The starting design was an 84-residue helical minibinder set against the allosteric (dimerisation) domain of a Pseudomonas 2-isopropylmalate synthase LeuA protein.

Target sequence: MHVDGETQHWRGKGKGALEALVAGLPVAVEIMDYNEHAIGSGTTAKAAAYIELRVNGDRAVHGVGIDETITTASFRALFSALNRSLSQAQAKAA

Starting binder: MSEKEKLLEKLKEILEEFKEIVKSSSSIKHKEEVIEFLEDFYDVMKESIEKDDPLVNFLINNYKSSDVLFKMFKNIFEYVISNL

Predicted structure:
């Protein structure tokens, strides 16, 4: 909080970074929500990221990621949601 | 060599190509943070390939996976260097 406004932080950039990443996928991905928070305190604290997305206009799904770093947590949340969405689409098409 | 092993090898090659671009650039700021960002994505993607996640299987079965991986790296690289 002390240095807000002087240095750019991941805060507020996570959704945009994930949107750029998924634009490279050969399916249409819409990120509908993105949230993050810390779990625990001190040197063992971890970041949690939560994402809601839909693939090709299908029903939205949620993903969660946890890691020591918010960037990895965010990527894990994204992949968790993508994997759920793609699994549902495959089951539906079968 | 299996398709998974080929994809893992290509993933590492792509990561190293972008790291070299960062290291050799005179205009990119926050080089260490950019490299860490790329390495974090690499780690998660590598885990997904090793676990045969649905996303990985989808890409292998339907697309040229190395081209998709390169495009994902390129997109996030361009975003990060513009926003850090």
């Amino acid at each position: 909080m002390h240095v807000d406004g002087e240095t750019q932080h991941w805060r507020g950039k996570g959704k945009g970074a994930l949107e750029a990443l998924v634009a490279g996928l050969p399916v249409a991905v819409e990120i509908m929500d993105y949230n993050e928070h810390a779990i625990g305190s001190g040197t063992t604290a971890k970041a949690a990221a939560y994402i809601e997305l839909r693939v090709n206009g299908d029903r939205a799904v949620h993903g969660v990621g946890i890691d020591e770093t918010i960037t990895t947590a965010s990527f894990r949340a994204l992949f968790s949601a993508l994997n759920r969405s793609l699994s549902q689409a495959q089951a539906k098409a079968a | 060599m299996s398709e998974k092993e080929k994809l893992l090898e290509k993933l590492k090659e792509i990561l190293e190509e972008f790291k070299e671009i960062v290291k050799s650039s005179s205009s990119i700021k926050h080089k260490e943070e950019v490299i860490e960002f790329l390495e974090d994505f690499y780690d998660v993607m590598k885990e997904s390939i090793e676990k045969d996640d649905p996303l990985v299987n989808f890409l292998i079965n339907n697309y040229k996976s190395s081209d998709v991986l390169f495009k994902m790296f390129k997109n996030i690289f361009e975003y990060v260097i513009s926003n850090l």

The binder's second helix lay along target T71, F75 and F79, with a salt bridge to target R76. Its third helix met target P26, V27, N83 and L86, and its fourth covered the target's stretch from K13 to P26. All structures here were predicted, and every change in binding came from a computational model's assessment of them, with nothing measured.

The first variant, E33→N/L84→Q, changed a binder residue with no steady contact and another that grazed target K13. Predicted binding was stronger, and this became the parent, the design on which further mutations were made. Q84 rested against target H9 while N33 stayed free, which suggested that the gain came from the chain end, though neither mutation was tested alone.

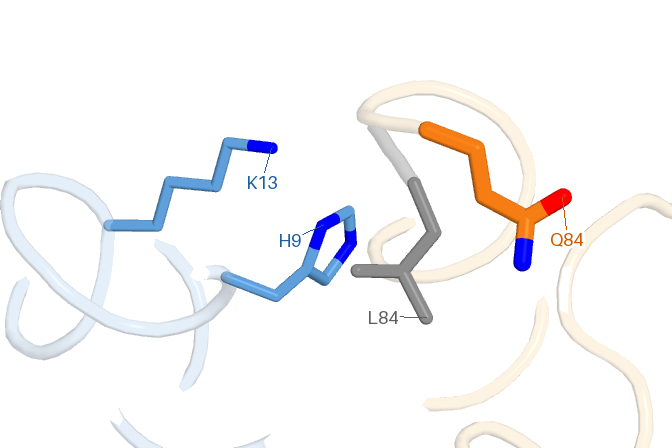
L84→Q near target H9 and K13, with the old side chain gray, the new one orange and target residues blue. The close-ups each come from a single predicted structure, whose polar contacts are dashed; some don't hold up in repeat predictions, and the text doesn't count them.

In D40→I/I76→N, the aspartate had hydrogen-bonded to target T71 and touched F75, and the isoleucine had lain against target A17 and L21. The pair was predicted to weaken binding greatly. I40 still fitted against the target, but N76 only brushed target F75. Putting a polar amide on a nonpolar patch was the likelier cost.

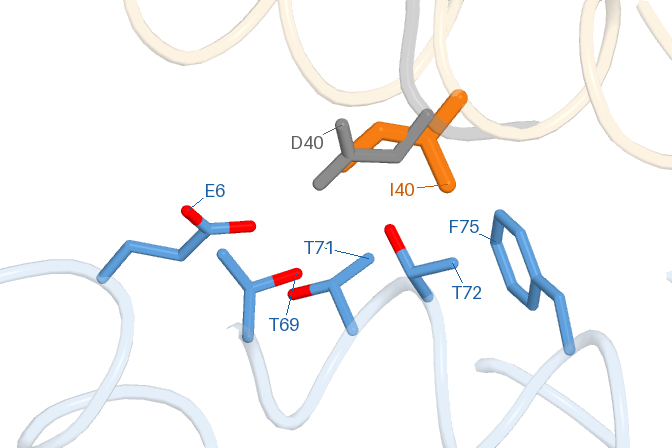
D40→I beside target T69, T71, T72 and F75.

F58→L/M72→R replaced a ring resting on target V27 and L86 and a methionine spanning target L21, G24 and L25. By the model, this variant was far less likely to bind. L58 kept its partners and added target P26, whereas R72 hydrogen-bonded to the backbone of target G24 and left both leucines. That bond probably could not repay the lost hydrophobic packing.

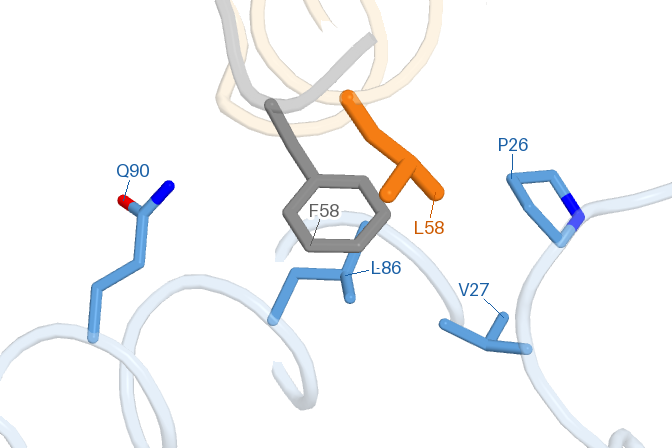
F58→L among target P26, V27, L86 and Q90.

Before Y79→W/N83→I, both binder residues made backbone-mediated hydrogen bonds with target K13, and the tyrosine also covered target G16, A17 and A20. Predicted binding hardly changed, and the parent was kept. Both bonds disappeared, but the broader W79 ring added packing against target W10 and K13, perhaps in compensation.

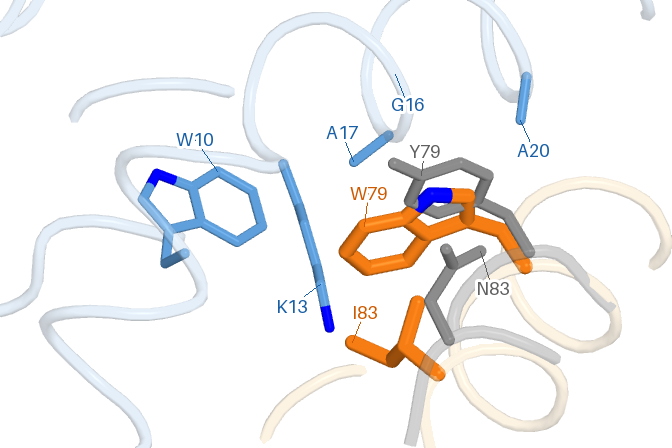
Y79→W/N83→I with target W10, K13, G16, A17 and A20.

N33→Q/Q84→N revisited the free position 33 and the glutamine on target H9. The variant was expected to bind about as well as the parent, which stayed. Q33 found no partner and N84 only grazed target W10, so the H9 contact seemed dispensable after all.

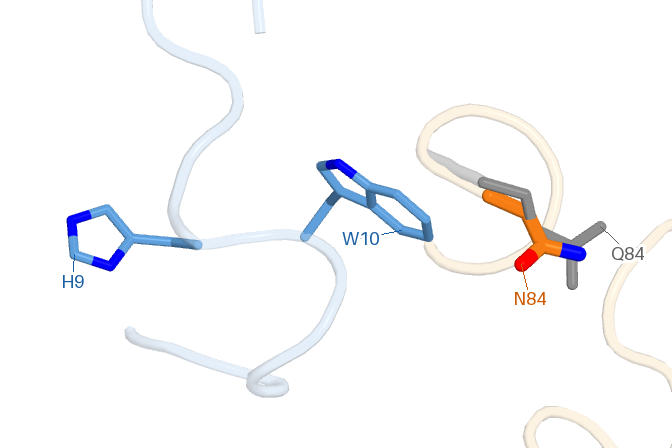
Q84→N near target H9 and W10.

S48→F/L55→D altered two residues touching target F79, of which the leucine also met target L86 and bonded through its backbone to target N83. Predicted binding was much weaker. The model could not place this binder with confidence. Crowding at position 48 or a charge on a hydrophobic surface at 55 could each have been responsible.

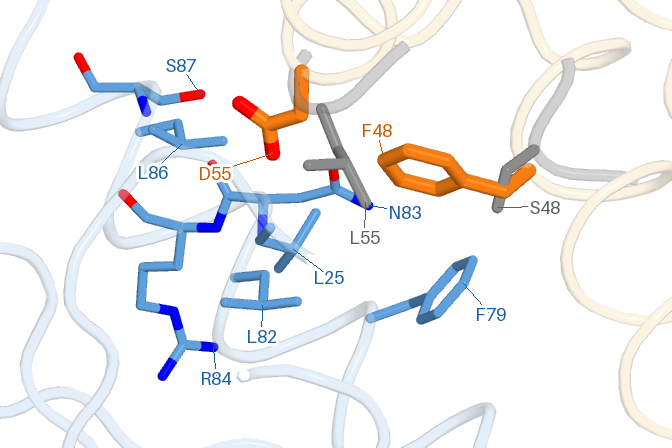
S48→F/L55→D laid onto the parent's pose, near target F79, L82, N83 and L86.

With Y63→P/M72→L, the residues replaced were a loop tyrosine on target P26 and the methionine on target L21, G24 and L25. A weaker binder was expected. L72 retained those partners, but P63 made no steady contact, and binder L59 and V68 slipped off target P26 and L25, respectively. The proline may have disturbed the loop and its neighbours.

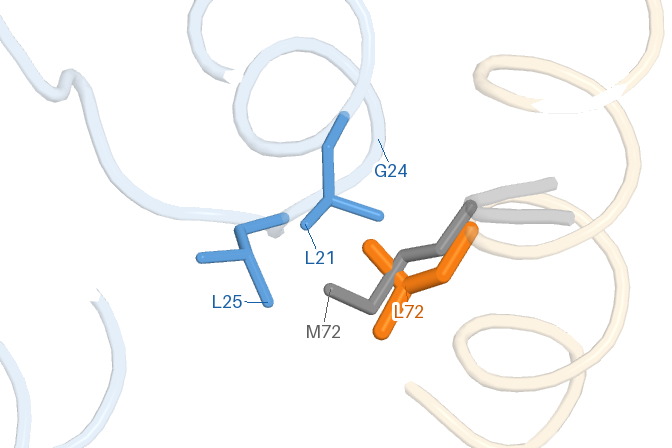
M72→L against target L21, G24 and L25.

E47→V/N83→S changed the glutamate paired with target R76 and the binder asparagine whose backbone bonded to target K13. The mutations were predicted to weaken binding. S83 preserved the backbone bond while V47 had no lasting partner, which pointed to the missing salt bridge.

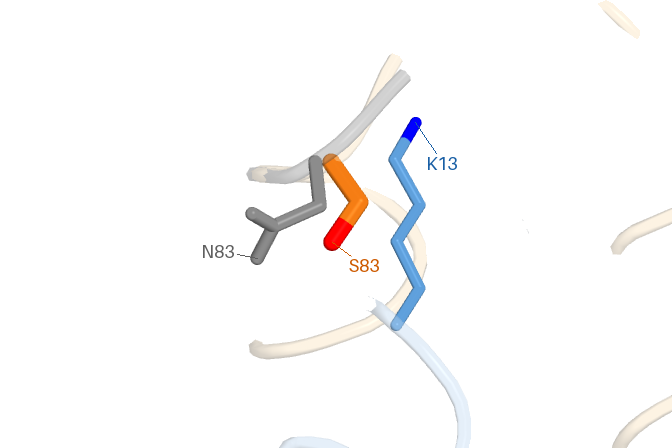
Binder N83→S beside target K13.

Next, D40→T/L59→F replaced the aspartate on target T71 and F75 and a leucine on target P26. Binding was predicted to be far weaker. T40 lay against the target without the hydrogen bond, F59 scarcely reached target L25, and binder V68 and M72 each lost a contact nearby. The bulky ring may have fitted poorly beside that target loop.

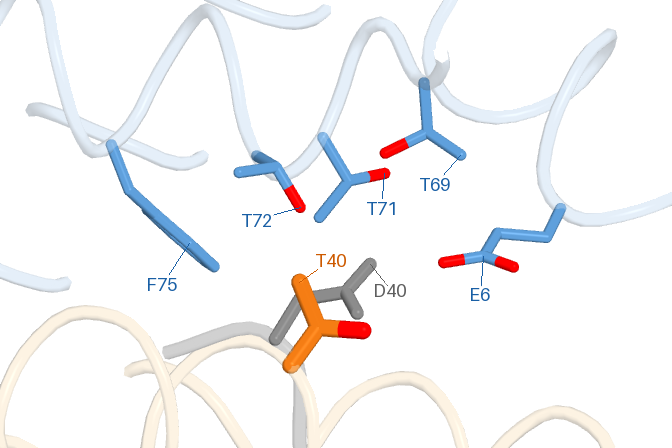
D40→T with target T69, T71, T72 and F75.

In F37→D/N75→W, the phenylalanine had sat among target W10, T71 and F75, and the asparagine had bonded to the backbone of target A20. The model made this variant much less likely to bind. D37 hydrogen-bonded to target H9 but left T71 and F75, while W75 traded its bond for packing on target A20 and A23. Losing the ring at 37 was a plausible cause, though either mutation could have contributed.

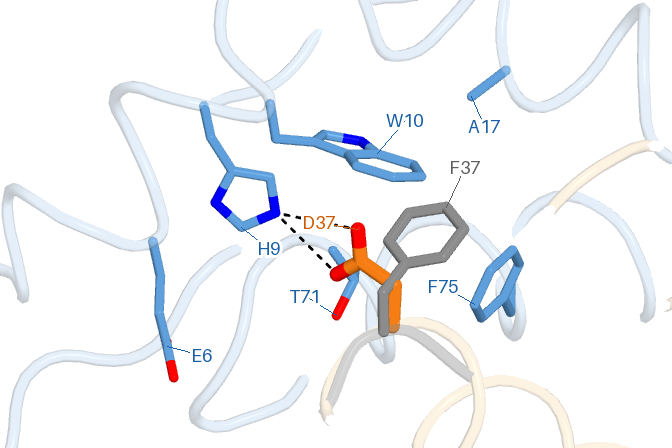
F37→D among target H9, W10, T71 and F75.

L59→E/N83→H involved the leucine on target P26 and the binder's backbone link to target K13. Predicted binding was weaker. H83 kept the link and E59 touched target P26 and L86, but binder F58 and V68 lost target V27 and L25, respectively. A carboxylate probably suited these nonpolar surroundings poorly.

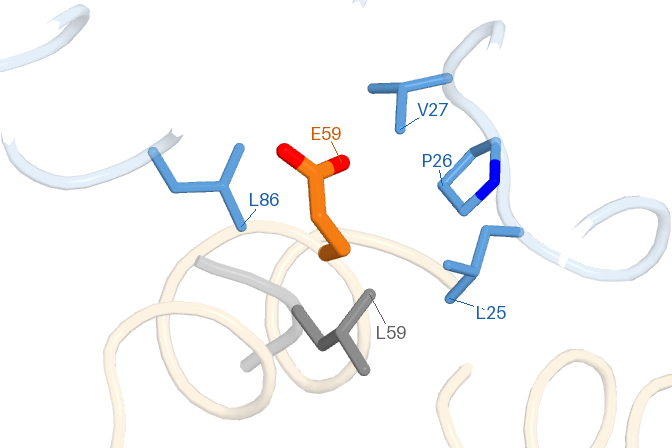
L59→E near target L25, P26, V27 and L86.

E47→K/L55→Q swapped out the partner of target R76 and the leucine on target F79 and L86. The result was expected to be a much weaker binder. No reliable pose emerged, so the explanation rested on chemistry: lysine could repel the arginine, and glutamine would cover a hydrophobic patch less well.

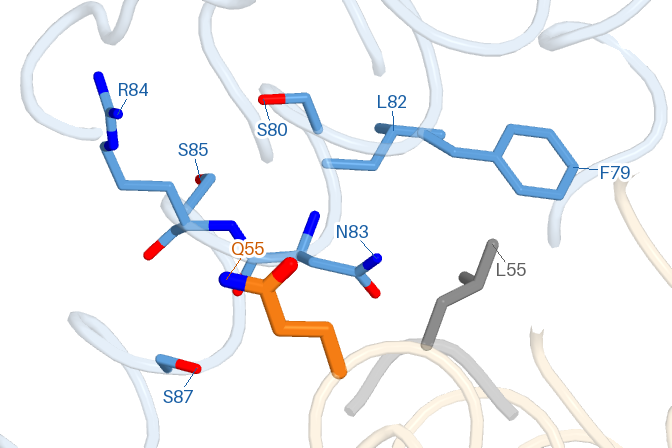
L55→Q laid onto the parent's pose, near target F79, L82, N83 and S87.

V44→A/Y79→V acted on a valine touching target F75, R76 and F79 and the tyrosine reaching target K13, G16, A17 and A20. This was predicted to weaken binding sharply. A44 lost target R76, and V79 lost target K13 and G16. Both smaller side chains probably left the interface underfilled.

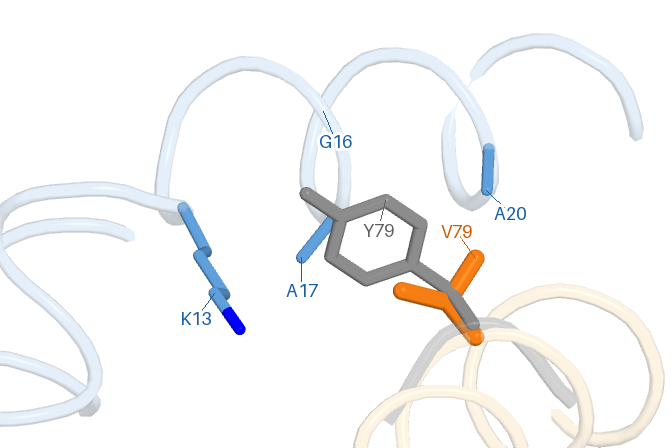
Y79→V over target K13, G16, A17 and A20.

D40→S/L55→T returned to the aspartate bonded to target T71 and the leucine on target F79 and L86. The variant was less likely to bind, by the model. S40 bonded to target T72 instead, and T55 kept its neighbours while adding hydrogen bonds to target N83. Those bonds seemingly did not make up for leucine's larger nonpolar surface.

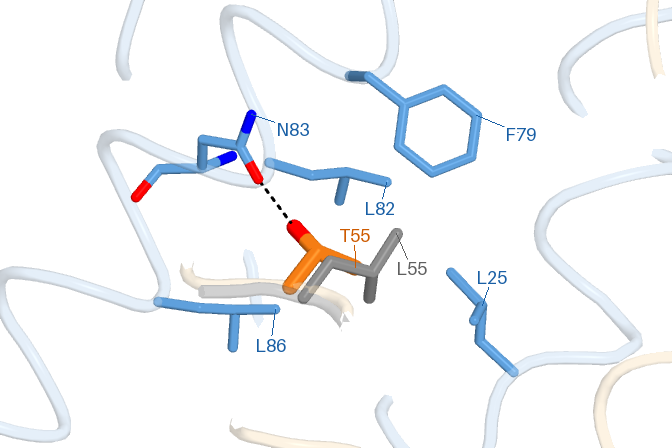
L55→T with target F79, L82, N83 and L86.

F37→Y/D40→K changed the ring among target W10, T71 and F75, along with the aspartate on target T71 and F75. The pair was predicted to strengthen binding and became the new parent. Y37 touched target K13, T71 and F75, K40 lay along target T69 and T71, and binder N33 and V80 gained contact with target W10. Broader packing may have outweighed the lost hydrogen bond to T71, but the credit could not be divided.

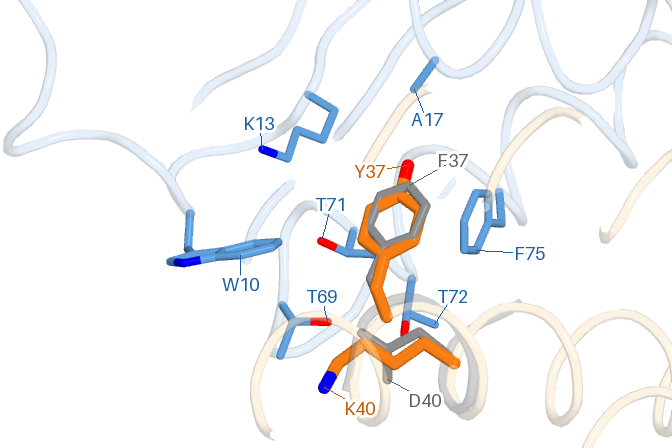
F37→Y/D40→K among target W10, K13, T69, T71 and F75.

On this parent, D53→T/Y79→F replaced an aspartate hydrogen-bonded to target N83 and the tyrosine, which now simply covered target G16, A17 and A20. Predicted binding stayed about level, and the variant was not kept. T53 only skimmed target N83, while F79 covered the same patch plus target K13, suggesting that the ring mattered more than its hydroxyl.

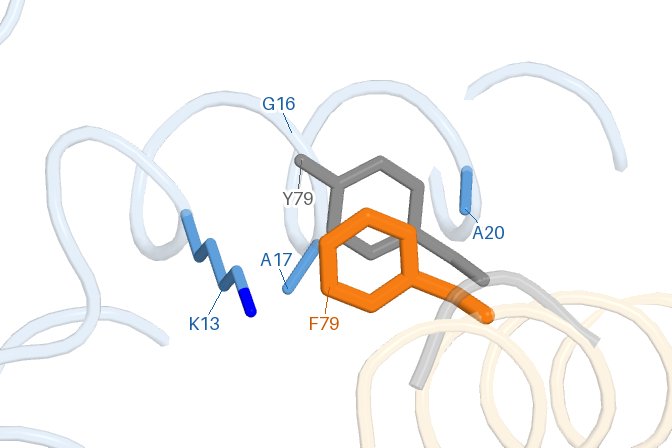
Y79→F over target K13, G16, A17 and A20.

D43→N/D53→T combined a position lacking steady contacts with that same partner of target N83. The model again saw little difference in binding, so the parent stayed. N43 remained free and T53 again gave up the hydrogen bond, which therefore appeared to contribute little.

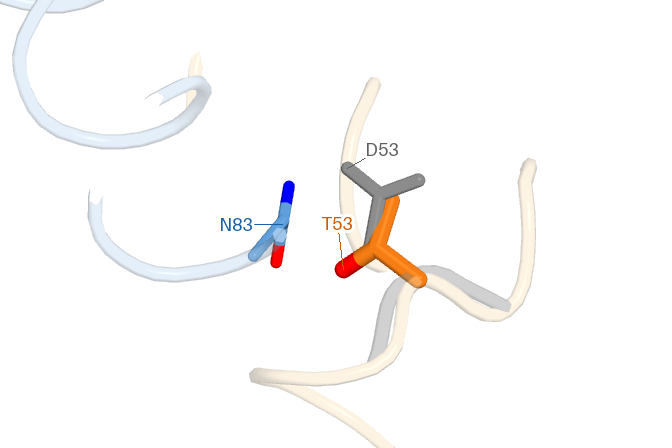
D53→T beside target N83.

In H30→Y/L55→K, the histidine had touched target W10, and the leucine had engaged target F79, N83 and L86. Predicted binding was far weaker. The binder shifted, leaving Y30 without a steady partner and K55 with only a backbone bond to target Q90. A charge at 55 probably dislodged it from the hydrophobic patch.

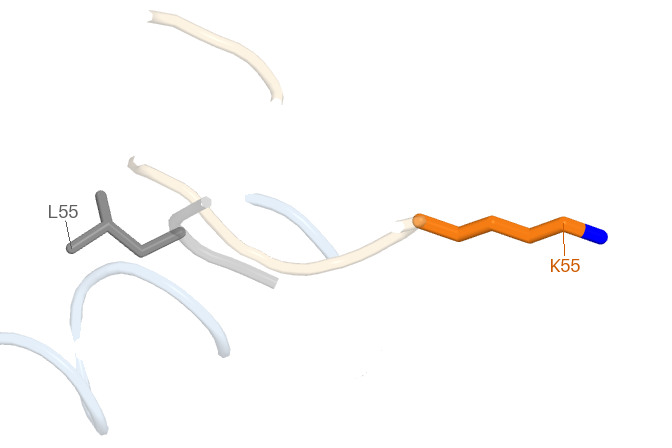
L55→K, with the parent binder laid onto the new pose.

The best design was thus the parent carrying E33→N/F37→Y/D40→K/L84→Q, which was expected to be a much stronger binder than the start.

Final binder: MSEKEKLLEKLKEILEEFKEIVKSSSSIKHKENVIEYLEKFYDVMKESIEKDDPLVNFLINNYKSSDVLFKMFKNIFEYVISNQ

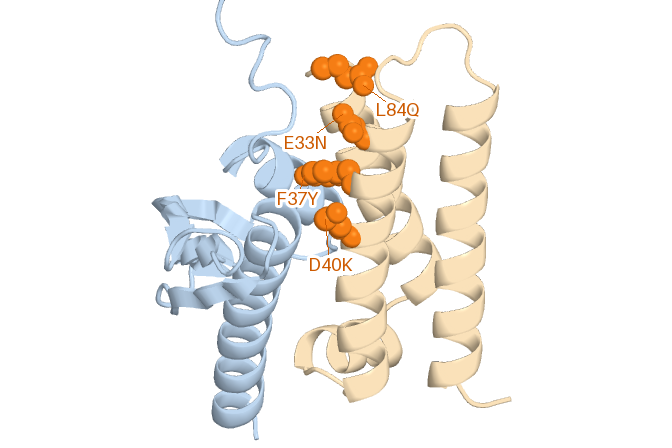
The final complex, with the target pale blue, the binder pale orange and side chains that differ from the start as orange spheres.

The predictions favored broad nonpolar coverage of this target, although paired mutations made each position's role an inference. Leucine at binder position 55, on target F79 and L86, was the clearest case, since every variant with a polar or charged replacement fared worse. Binder V44, L59, Y63, M72 and I76 also looked worth keeping, as did E47 opposite target R76. Binder F41 and M45 sat on target F79 but were never varied.

The model also favored aromatic rings at binder positions 37 and 79, with tyrosine, phenylalanine or tryptophan tolerated at 79, and lysine at 40 alongside tyrosine at 37. Binder positions 33, 43, 53 and 84 allowed polar substitutions. The changes to avoid, by these predictions, were placing charges or polar groups on the hydrophobic patches, shrinking the side chains that filled them, and breaking the salt bridge. New hydrogen bonds did not rescue variants that gave up nonpolar packing.